The antibody Fv described here covered a mixed surface on an Immunity protein 35 domain-containing protein from Chryseobacterium: a hydrophobic patch of strand, helix and loop side chains, bordered by glutamates and polar loops. All the structures and outcomes below are model predictions, not experimental results.

Target sequence: MLTEKEITQIAQDHIDKSGKKSGIKLSLFKEATIKKSYGMIFFYVSKEFYVTRDEKYNTLVGNVPFLVKNVDGEIIEFGSGNTIEYYIQEYEAGRYC

Starting design: VH: EVKLLESGPGLVQPSQTLSLTCTVSGFSRTSQDVSWVRQPPGKGLEWIAAISSNGKTYYNSALKSRLSINRDTSKSQVFLKMNSLQTEDTAIYFCTRDFLFGALAYWGPGTMVTVSS VL: DIQMTQSPPSLSASLGDKVTITCQASQDMYNFIAWYQQKPGKAPRQLIRYISKPALGTPSRFSGSGSGRDFSFSISNVASEDIASYYCLQGSVIATFGAGTKLEIK

Here is the predicted structure of the unmutated complex.
């Protein structure tokens, strides 16, 4: 079982990789992180928005939340077409593939 | 500075259709979720509808058959339509915008709608 | 649909008191719980979001806590400007408000 620190590091590395591809520095939005028995679900924003809280930097589009599983660190990206509650329900019901 | 402003008809008759507009001004280059919340006089807050940044719509299940919400992103406007008005629909109608992920942080001043014959 | 049972419906406090308002959900909730203050004739003001995180500018005497189905909002050192109605909210997009709590100062 991975620790919360290890899971959080995997999540940070994941968005750092995405940020390098897009040319935008990203930060985990830690206030919204959801803890589950099977892992943690992370949200993220631009780093500039996270630091400043200025709405002019709240410009990121397509920043879908993702799960990092505690058993192995596997990343499951959710979608943007529905609510986070919907994706969690689908995942826990075994319908998310 | 983010601002929201509701506009509507004020007084309408029962059975008519309510049309409300929320104008979002200030700088918003991202589409964010916009919600409508109403408050009958002397009563609590009731969430009624939302439109997400990708255009998906959500409705209070008790009102869903009478509601539609849409947006014009080029004018930074969100529209709410409610059919078959009843006197119980008399309320102050607020539009709100989330900060992130369902945190309704930005509120307009509200617009009073009175449904009366 | 999710129900949010807020209590008490009203309360009366002396200046300097600590007061606590609760909301109970009809099912286990995620972290999308917020608390709002509304003064007569005004739009609601968000004080707390994500269960316990203060919104920008929220005075430190306001706090939130909870997990599962049970959520609490507290005002320490109640002041006269805290006369208002208070509402809990749950949900990320589809949302439900509690019925509200009217706070009066004696």
């Amino acid at each position: 079982m991975l620790t919360e620190k290890e899971i959080t590091q995997i999540a940070q590395d994941h968005i750092d990789k995405s940020g390098k591809k897009s040319g935008i520095k990203l930060s985990l939005f830690k206030e919204a992180t959801i803890k589950k028995s099977y892992g943690m679900i992370f949200f993220y924003v631009s780093k500039e928005f996270y630091v400043t809280r200025d709405e002019k930097y709240n410009t990121l589009v397509g920043n879908v939340p993702f799960l990092v599983k505690n058993v192995d660190g596997e990343i499951i990206e959710f979608g943007s077409g529905n609510t986070i509650e919907y994706y969690i329900q689908e995942y826990e019901a075994g319908r998310y593939c | 500075e983010v601002k929201l402003l509701e506009s509507g008809p004020g007084l309408v008759q029962p059975s008519q259709t309510l049309s409300l507009t929320c104008t979002v001004s200030g700088f918003s280059r991202t589409s964010q979720d916009v919600s409508w919340v109403r408050q009958p006089p002397g009563k609590g807050l009731e969430w009624i509808a939302a439109i997400s940044s990708n255009g998906k719509t959500y409705y209070n299940s008790a009102l869903k058959s009478r509601l539609s919400i849409n947006r014009d992103t080029s004018k930074s406007q969100v529209f709410l339509k409610m059919n078959s008005l009843q006197t119980e629909d008399t309320a102050i109608y607020f539009c709100t915008r989330d900060f992130l992920f369902g945190a309704l942080a930005y509120w307009g001043p509200g617009t009073m709608v009175t449904v009366s014959s | 649909d999710i129900q949010m049972t807020q209590s008490p419906p009203s309360l009366s406090a002396s200046l300097g008191d600590k007061v606590t308002i609760t909301c109970q959900a009809s099912q286990d909730m995620y972290n999308f719980i917020a608390w709002y203050q509304q003064k007569p004739g005004k739009a609601p003001r968000q004080l707390i979001r994500y269960i316990s995180k203060p919104a920008l500018g929220t005075p430190s005497r306001f706090s939130g806590s909870g997990s599962g189905r049970d959520f609490s909002f507290s005002i320490s050192n109640v002041a006269s400007e805290d006369i208002a109605s208070y509402y809990c909210l749950q949900g990320s997009v589809i949302a439900t408000f509690g019925a509200g709590t009217k706070l009066e100062i004696k």

Residues are numbered sequentially along each chain, not by an antibody scheme.

## Mutant 1

Heavy-chain L100Y+F101T came with light-chain F32H+S92E. Heavy-chain L100 and F101 and light-chain F32 had covered the target's hydrophobic F29, I34, F43, V45, F49 and I84, while light-chain S92 hydrogen-bonded to target E85.

Following these changes, the predicted complex was far less stable than the starting one, with no reliable pose. Added polarity over a greasy patch and a glutamate facing E85 were both plausible causes.

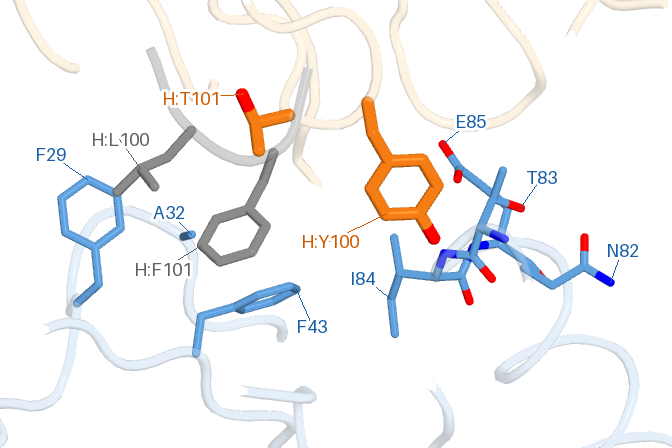
Heavy-chain L100Y+F101T laid onto the earlier pose near target F29 and F43, with old side chains gray, new ones orange and target residues blue. Throughout, dashed lines are the polar contacts of just the one model drawn; a bond that most other predictions lack is treated as absent in the text.

## Mutant 2

Light-chain N31Q lengthened an amide that hydrogen-bonded to the backbone of target A32 and T33.

For this mutant, predicted binding strength shrank. Glutamine kept both bonds and leaned on A32 and I34, but light-chain S92 lost its backbone bond to target E85. The longer side chain may have nudged the neighboring loop.

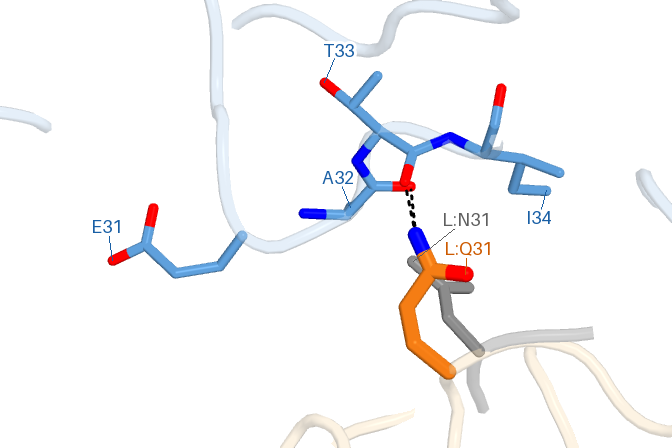
Light-chain N31Q beside target A32, T33 and I34.

## Mutant 3

Heavy-chain L104F joined light-chain Y30T+F32Y+S92Y. Heavy-chain L104 had no lasting target contact. On the light chain, Y30 lay against target K36, E85 and I88, F32 against I34, F43 and I84, and S92 bonded to E85.

My guess from the model was that this set greatly weakened binding. No trustworthy pose emerged, so the damage could not be traced to one change.

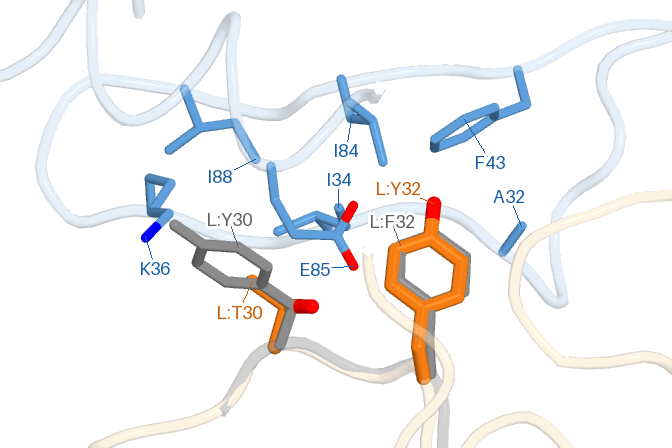
Light-chain Y30T+F32Y laid onto the earlier pose near target I34, K36, F43 and E85.

## Mutant 4

Heavy-chain Y58E replaced a ring resting on target T83.

The binder bearing it was predicted to engage the target less tightly than the best design so far. Glutamate made no persistent contact, suggesting that T83 was better served by a broad ring than by a flexible, charged group.

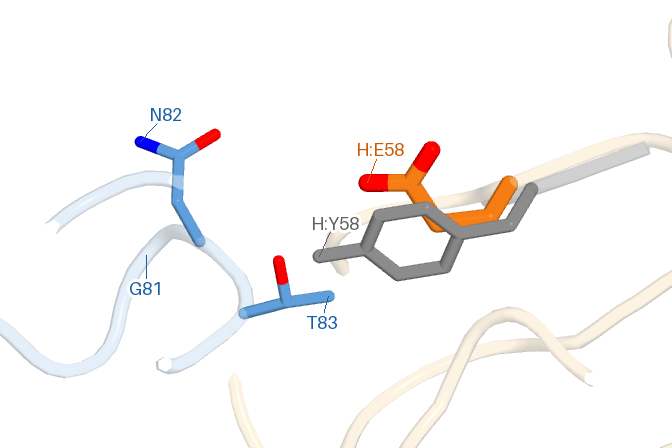
Heavy-chain Y58E near target N82 and T83.

## Mutant 5

Light-chain G91L added a side chain where glycine only grazed target E85.

Judged against the best design so far, it sharply diminished predicted binding, and the model could not settle on a pose. Leucine may not have fitted, or the loop may have needed glycine's backbone freedom.

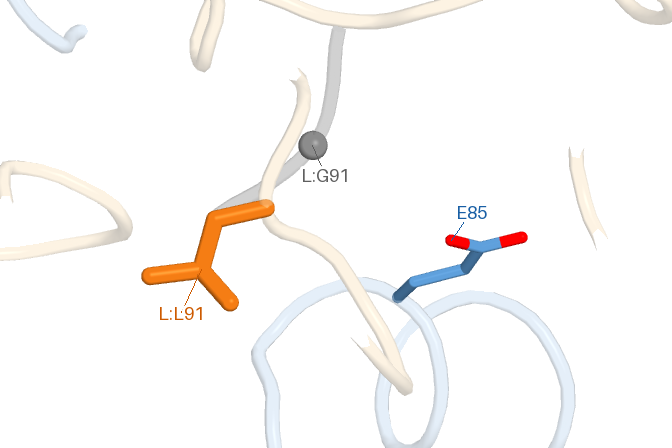
Light-chain G91L near target E85.

## Mutant 6

Heavy-chain F27L+N54F+F101Y came with light-chain F32Y. Heavy-chain F27 had touched target E55, and N54 had bonded to the backbone of target S80. The other two phenylalanines shared target F43.

The modelled complex became much less stable and lacked a dependable pose. Two new hydroxyls on the hydrophobic patch could have been costly, though neither was tested alone.

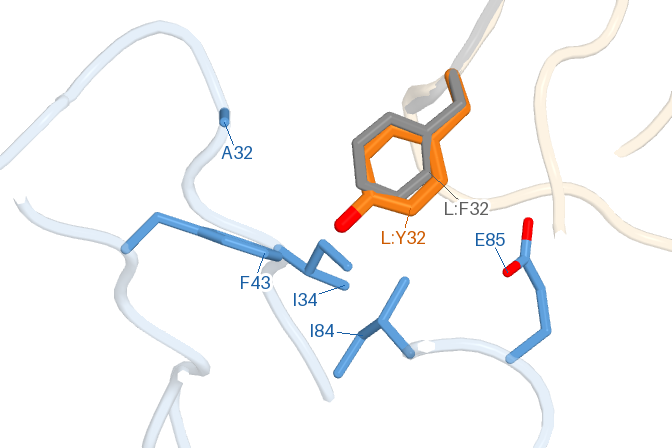
Light-chain F32Y laid onto the earlier pose near target I34, F43 and I84.

## Mutant 7

Heavy-chain N54H+F101V was combined with light-chain N31Q+K53Y. In that order, the old residues met the target's S80 backbone, F29 and F43, the A32 and T33 backbone, and E31.

Predicted binding strength grew, and all four changes were carried forward. Heavy-chain H54 kept the backbone bond, added another hydrogen bond to S80 and nestled against it, while V101 retained only F43. Light-chain Q31 touched A32 and bonded to T33's backbone, and Y53 rested on E31.

The fuller hold on S80 may have helped, but no change could claim the credit. N31Q had fared worse alone, so it either depended on its companions or was outweighed by them.

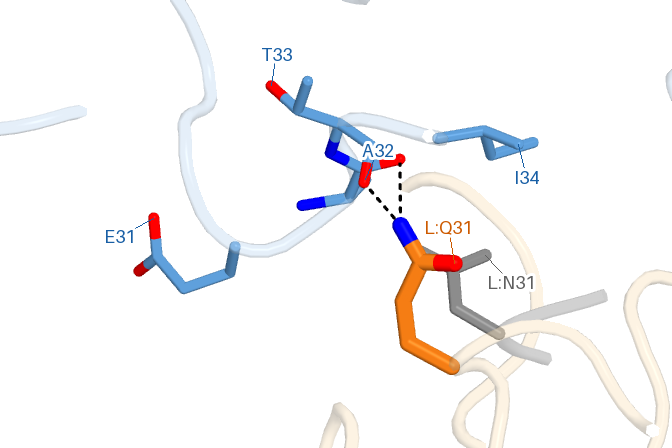
Light-chain N31Q beside target A32 and T33.

## Mutant 8

Heavy-chain H54Q+Y58S and light-chain Q31M+S92R altered the residues holding target S80, T83, A32 and T33, and E85, respectively.

Going by the model, this weakened binding severely, leaving no credible pose. Arginine might have seemed a natural partner for E85, but any benefit was hidden in a set that also removed rings and hydrogen-bonding groups.

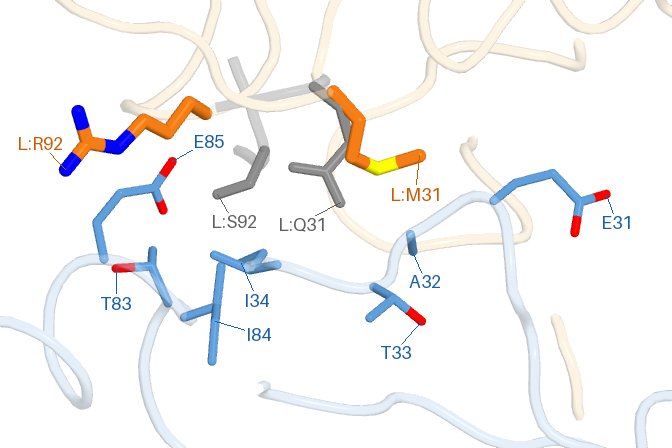
Light-chain Q31M+S92R laid onto the earlier pose near target A32, T33 and E85.

## Mutant 9

Heavy-chain R97F+V101F joined light-chain Y50Q+Y53W. Heavy-chain R97 had formed a salt bridge with target E55, and V101 touched target F43. Both light-chain tyrosines lay on target E31, with Y50 also reaching F29.

This binder was expected to engage far less tightly than the best design so far. The pose shifted, and although light-chain W53 spread across target F29, E31, F49, Y50 and R53, heavy-chain F97 found no stable partner and H54 lost its bond to S80's backbone. Extra aromatic contact apparently could not repay the lost polar anchors.

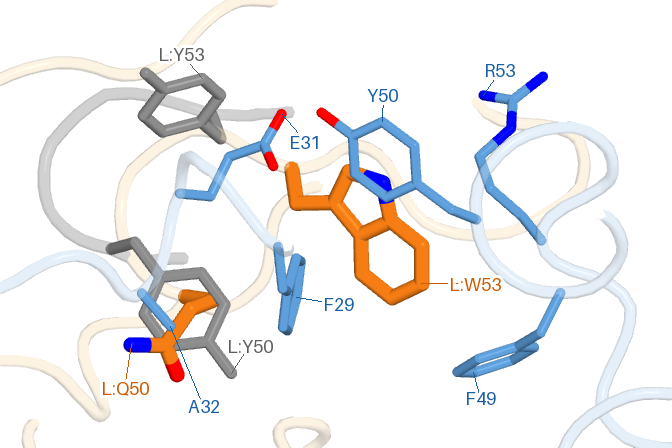
Light-chain Y50Q+Y53W near target F29, E31 and F49.

## Mutant 10

Heavy-chain L100G removed the side chain sitting on target F29 and V45.

Against the best design so far, computed binding fell steeply. Glycine lost those contacts, and the heavy chain's R97 salt bridge and H54 backbone contact went too. Leucine probably both filled the patch and held the CDR-H3 loop in place.

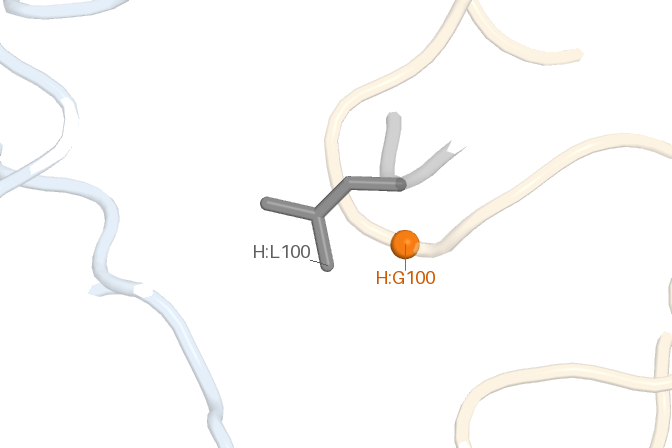
Heavy-chain L100G with the old binder laid onto the new pose, and no target residue close enough to draw.

## Mutant 11

Light-chain S92I replaced the hydroxyl that bonded to target E85.

The predicted complex was less stable afterward. Isoleucine pressed against E85 without a hydrogen bond, and light-chain Y30 lost touch with that glutamate. The carboxylate seemed to prefer a donor to a hydrocarbon neighbor.

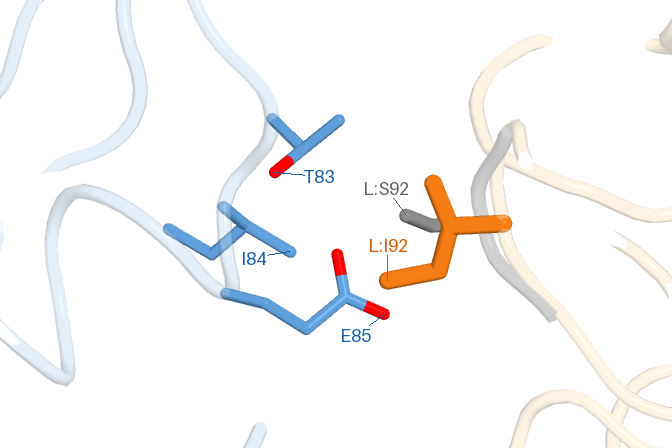
Light-chain S92I beside target E85.

## Mutant 12

Heavy-chain V101P changed a CDR-H3 residue in contact with target F43.

Modelled binding strength shrank considerably. Proline still touched F43, but heavy-chain R97 lost its salt bridge to target E55 and H54 its bond to the target's S80 backbone. Proline's constrained backbone likely reshaped the loop.

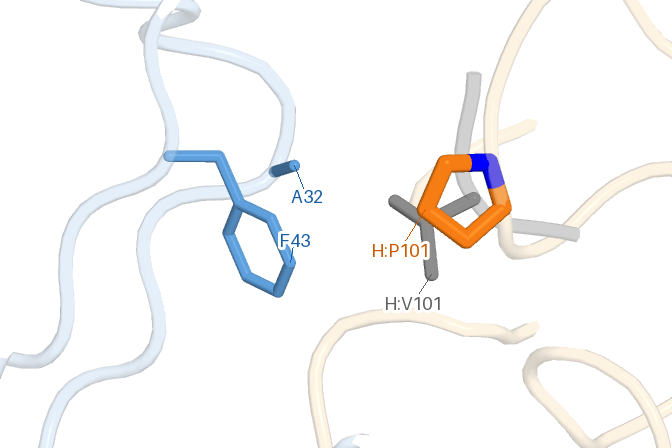
Heavy-chain V101P near target A32 and F43.

## Mutant 13

Heavy-chain T30N+Y106N came with light-chain Y30L+Q31H. Heavy-chain T30 had skimmed target N58 to L60, and Y106 hydrogen-bonded to target E55. Light-chain Y30 spanned target I34, K36, E85 and I88, while Q31 held A32 and T33.

My reading of the prediction was that binding weakened. Light-chain H31 bonded to the target's E31 and A32 backbone, but L30 no longer reached K36 or I88. Heavy-chain N106 only brushed E55, and N30 made no lasting contact. Losing the reach of two tyrosines was a plausible cost.

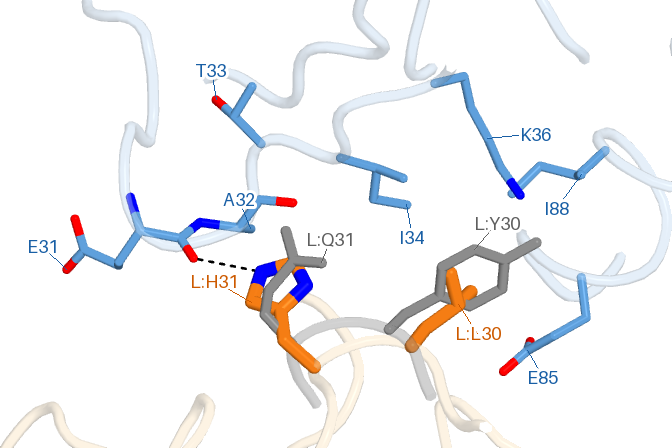
Light-chain Y30L+Q31H near target A32, I34, K36 and E85.

## Mutant 14

Heavy-chain L100R put a charge in place of the leucine on target F29 and V45.

This binder was predicted to hold less tightly than the best design so far. Arginine left F29 and made only glancing contact with target V45, N58, L60 and N63. As with glycine, the patch seemed to miss its hydrophobic cover.

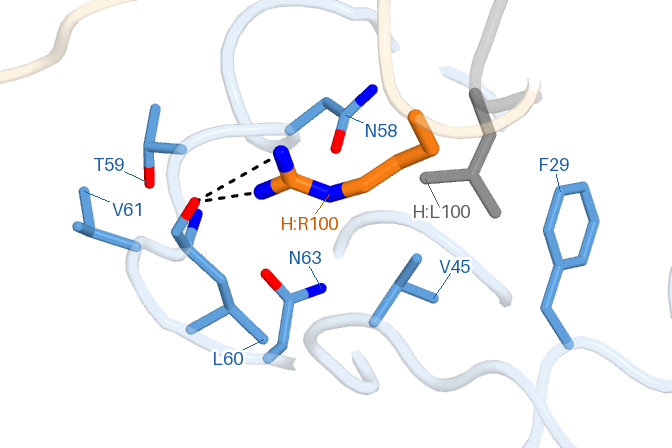
Heavy-chain L100R among target F29, V45, N58 and L60.

## Mutant 15

Heavy-chain F27K replaced a ring lying against target E55.

Judged against the best design so far, it improved predicted binding and was carried forward. Lysine only grazed target E55 and K56, but neighboring heavy-chain S28 gained a hydrogen bond to E55. A positive charge probably suited this acidic edge, even without a salt bridge of its own.

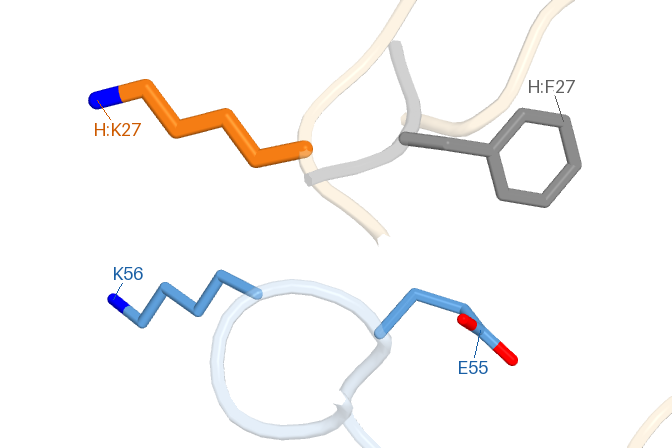
Heavy-chain F27K near target E55 and K56.

## Mutant 16

Heavy-chain L100F joined light-chain Y30G+Q31N+F32K. Heavy-chain L100 had covered target F29 and V45. The light-chain trio had held the target's E31 to I34 stretch, along with K36, F43, I84, E85 and I88.

Following these changes, the computed complex was far less stable, with no convincing pose. Deleting one ring and swapping another for a charge probably stripped too much hydrophobic contact; L100F could not be judged separately.

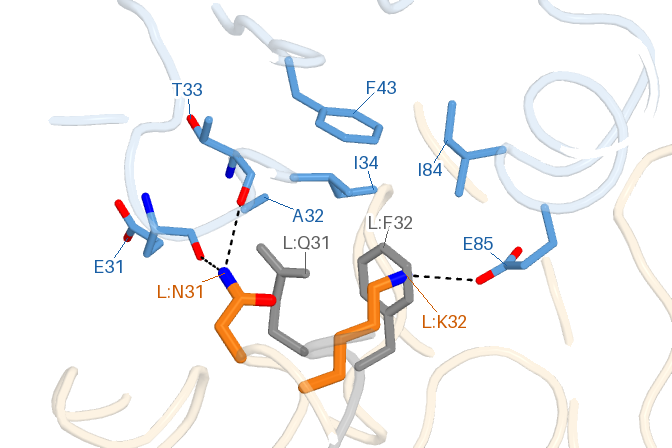
Light-chain Q31N+F32K laid onto the earlier pose near target I34, F43 and I84.

## Mutant 17

Heavy-chain R29K changed a residue that rested on target T59 and shared a backbone-to-backbone hydrogen bond with N58.

Predicted binding strength stayed about the same, and the change was not kept. Lysine touched target N58, T59 and V61 only lightly, while heavy-chain S28 picked up a bond to N58's backbone, perhaps compensating.

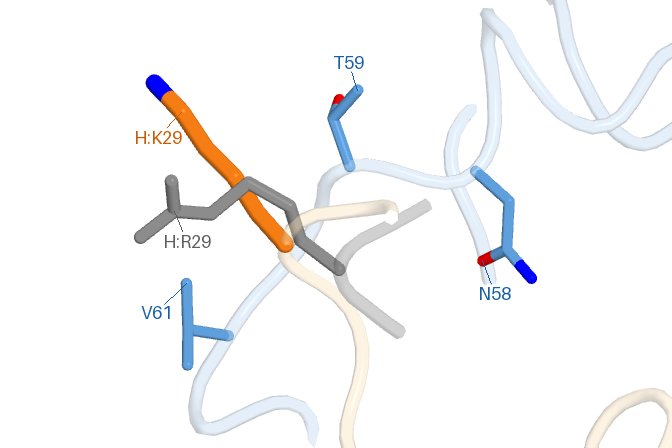
Heavy-chain R29K near target N58, T59 and V61.

## What the target wants

The best design overall was mutant 15, carrying heavy-chain F27K+N54H+F101V and light-chain N31Q+K53Y. It was predicted to bind far better than the start, with a confidently modelled interface.

Final design: VH: EVKLLESGPGLVQPSQTLSLTCTVSGKSRTSQDVSWVRQPPGKGLEWIAAISSHGKTYYNSALKSRLSINRDTSKSQVFLKMNSLQTEDTAIYFCTRDFLVGALAYWGPGTMVTVSS VL: DIQMTQSPPSLSASLGDKVTITCQASQDMYQFIAWYQQKPGKAPRQLIRYISYPALGTPSRFSGSGSGRDFSFSISNVASEDIASYYCLQGSVIATFGAGTKLEIK

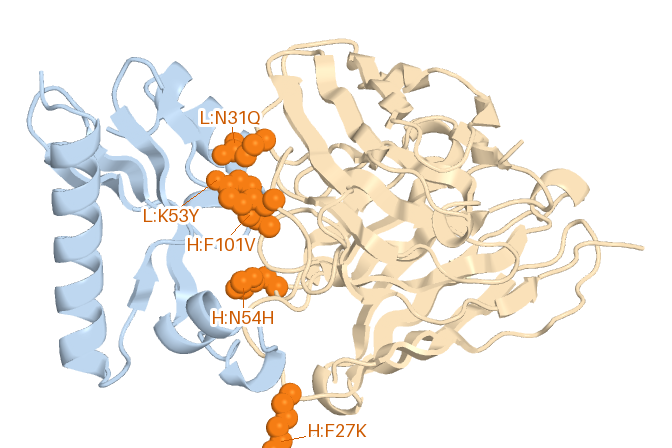
The final complex, with the target pale blue, the binder pale orange and side chains that differ from the start as orange spheres.

The predictions favored hydrophobic cover for the target's central patch: heavy-chain F99 on F29 and F49, L100 on F29 and V45, V101 on F43, and light-chain F32 on I34, F43 and I84. Every mutant that altered light-chain F32 lost its pose, though always alongside other changes.

Around the edge, they favored donors and positive charge. Target E55 was served by heavy-chain R97, Y106 and S28, with K27 nearby, and target E85 by the small hydroxyl of light-chain S92. Heavy-chain H54 and light-chain Q31 bonded to exposed target backbone, although their separate benefit was unproven. Tyrosines at heavy-chain 58 and light-chain 30 supplied broad contact with target T83 and the K36, E85 and I88 cluster.

The predictions argued against glycine or arginine at heavy-chain 100, proline at 101 and glutamate at 58, and against leucine at light-chain 91 or isoleucine at 92. They favored keeping the hydrophobic center covered and its polar anchors intact.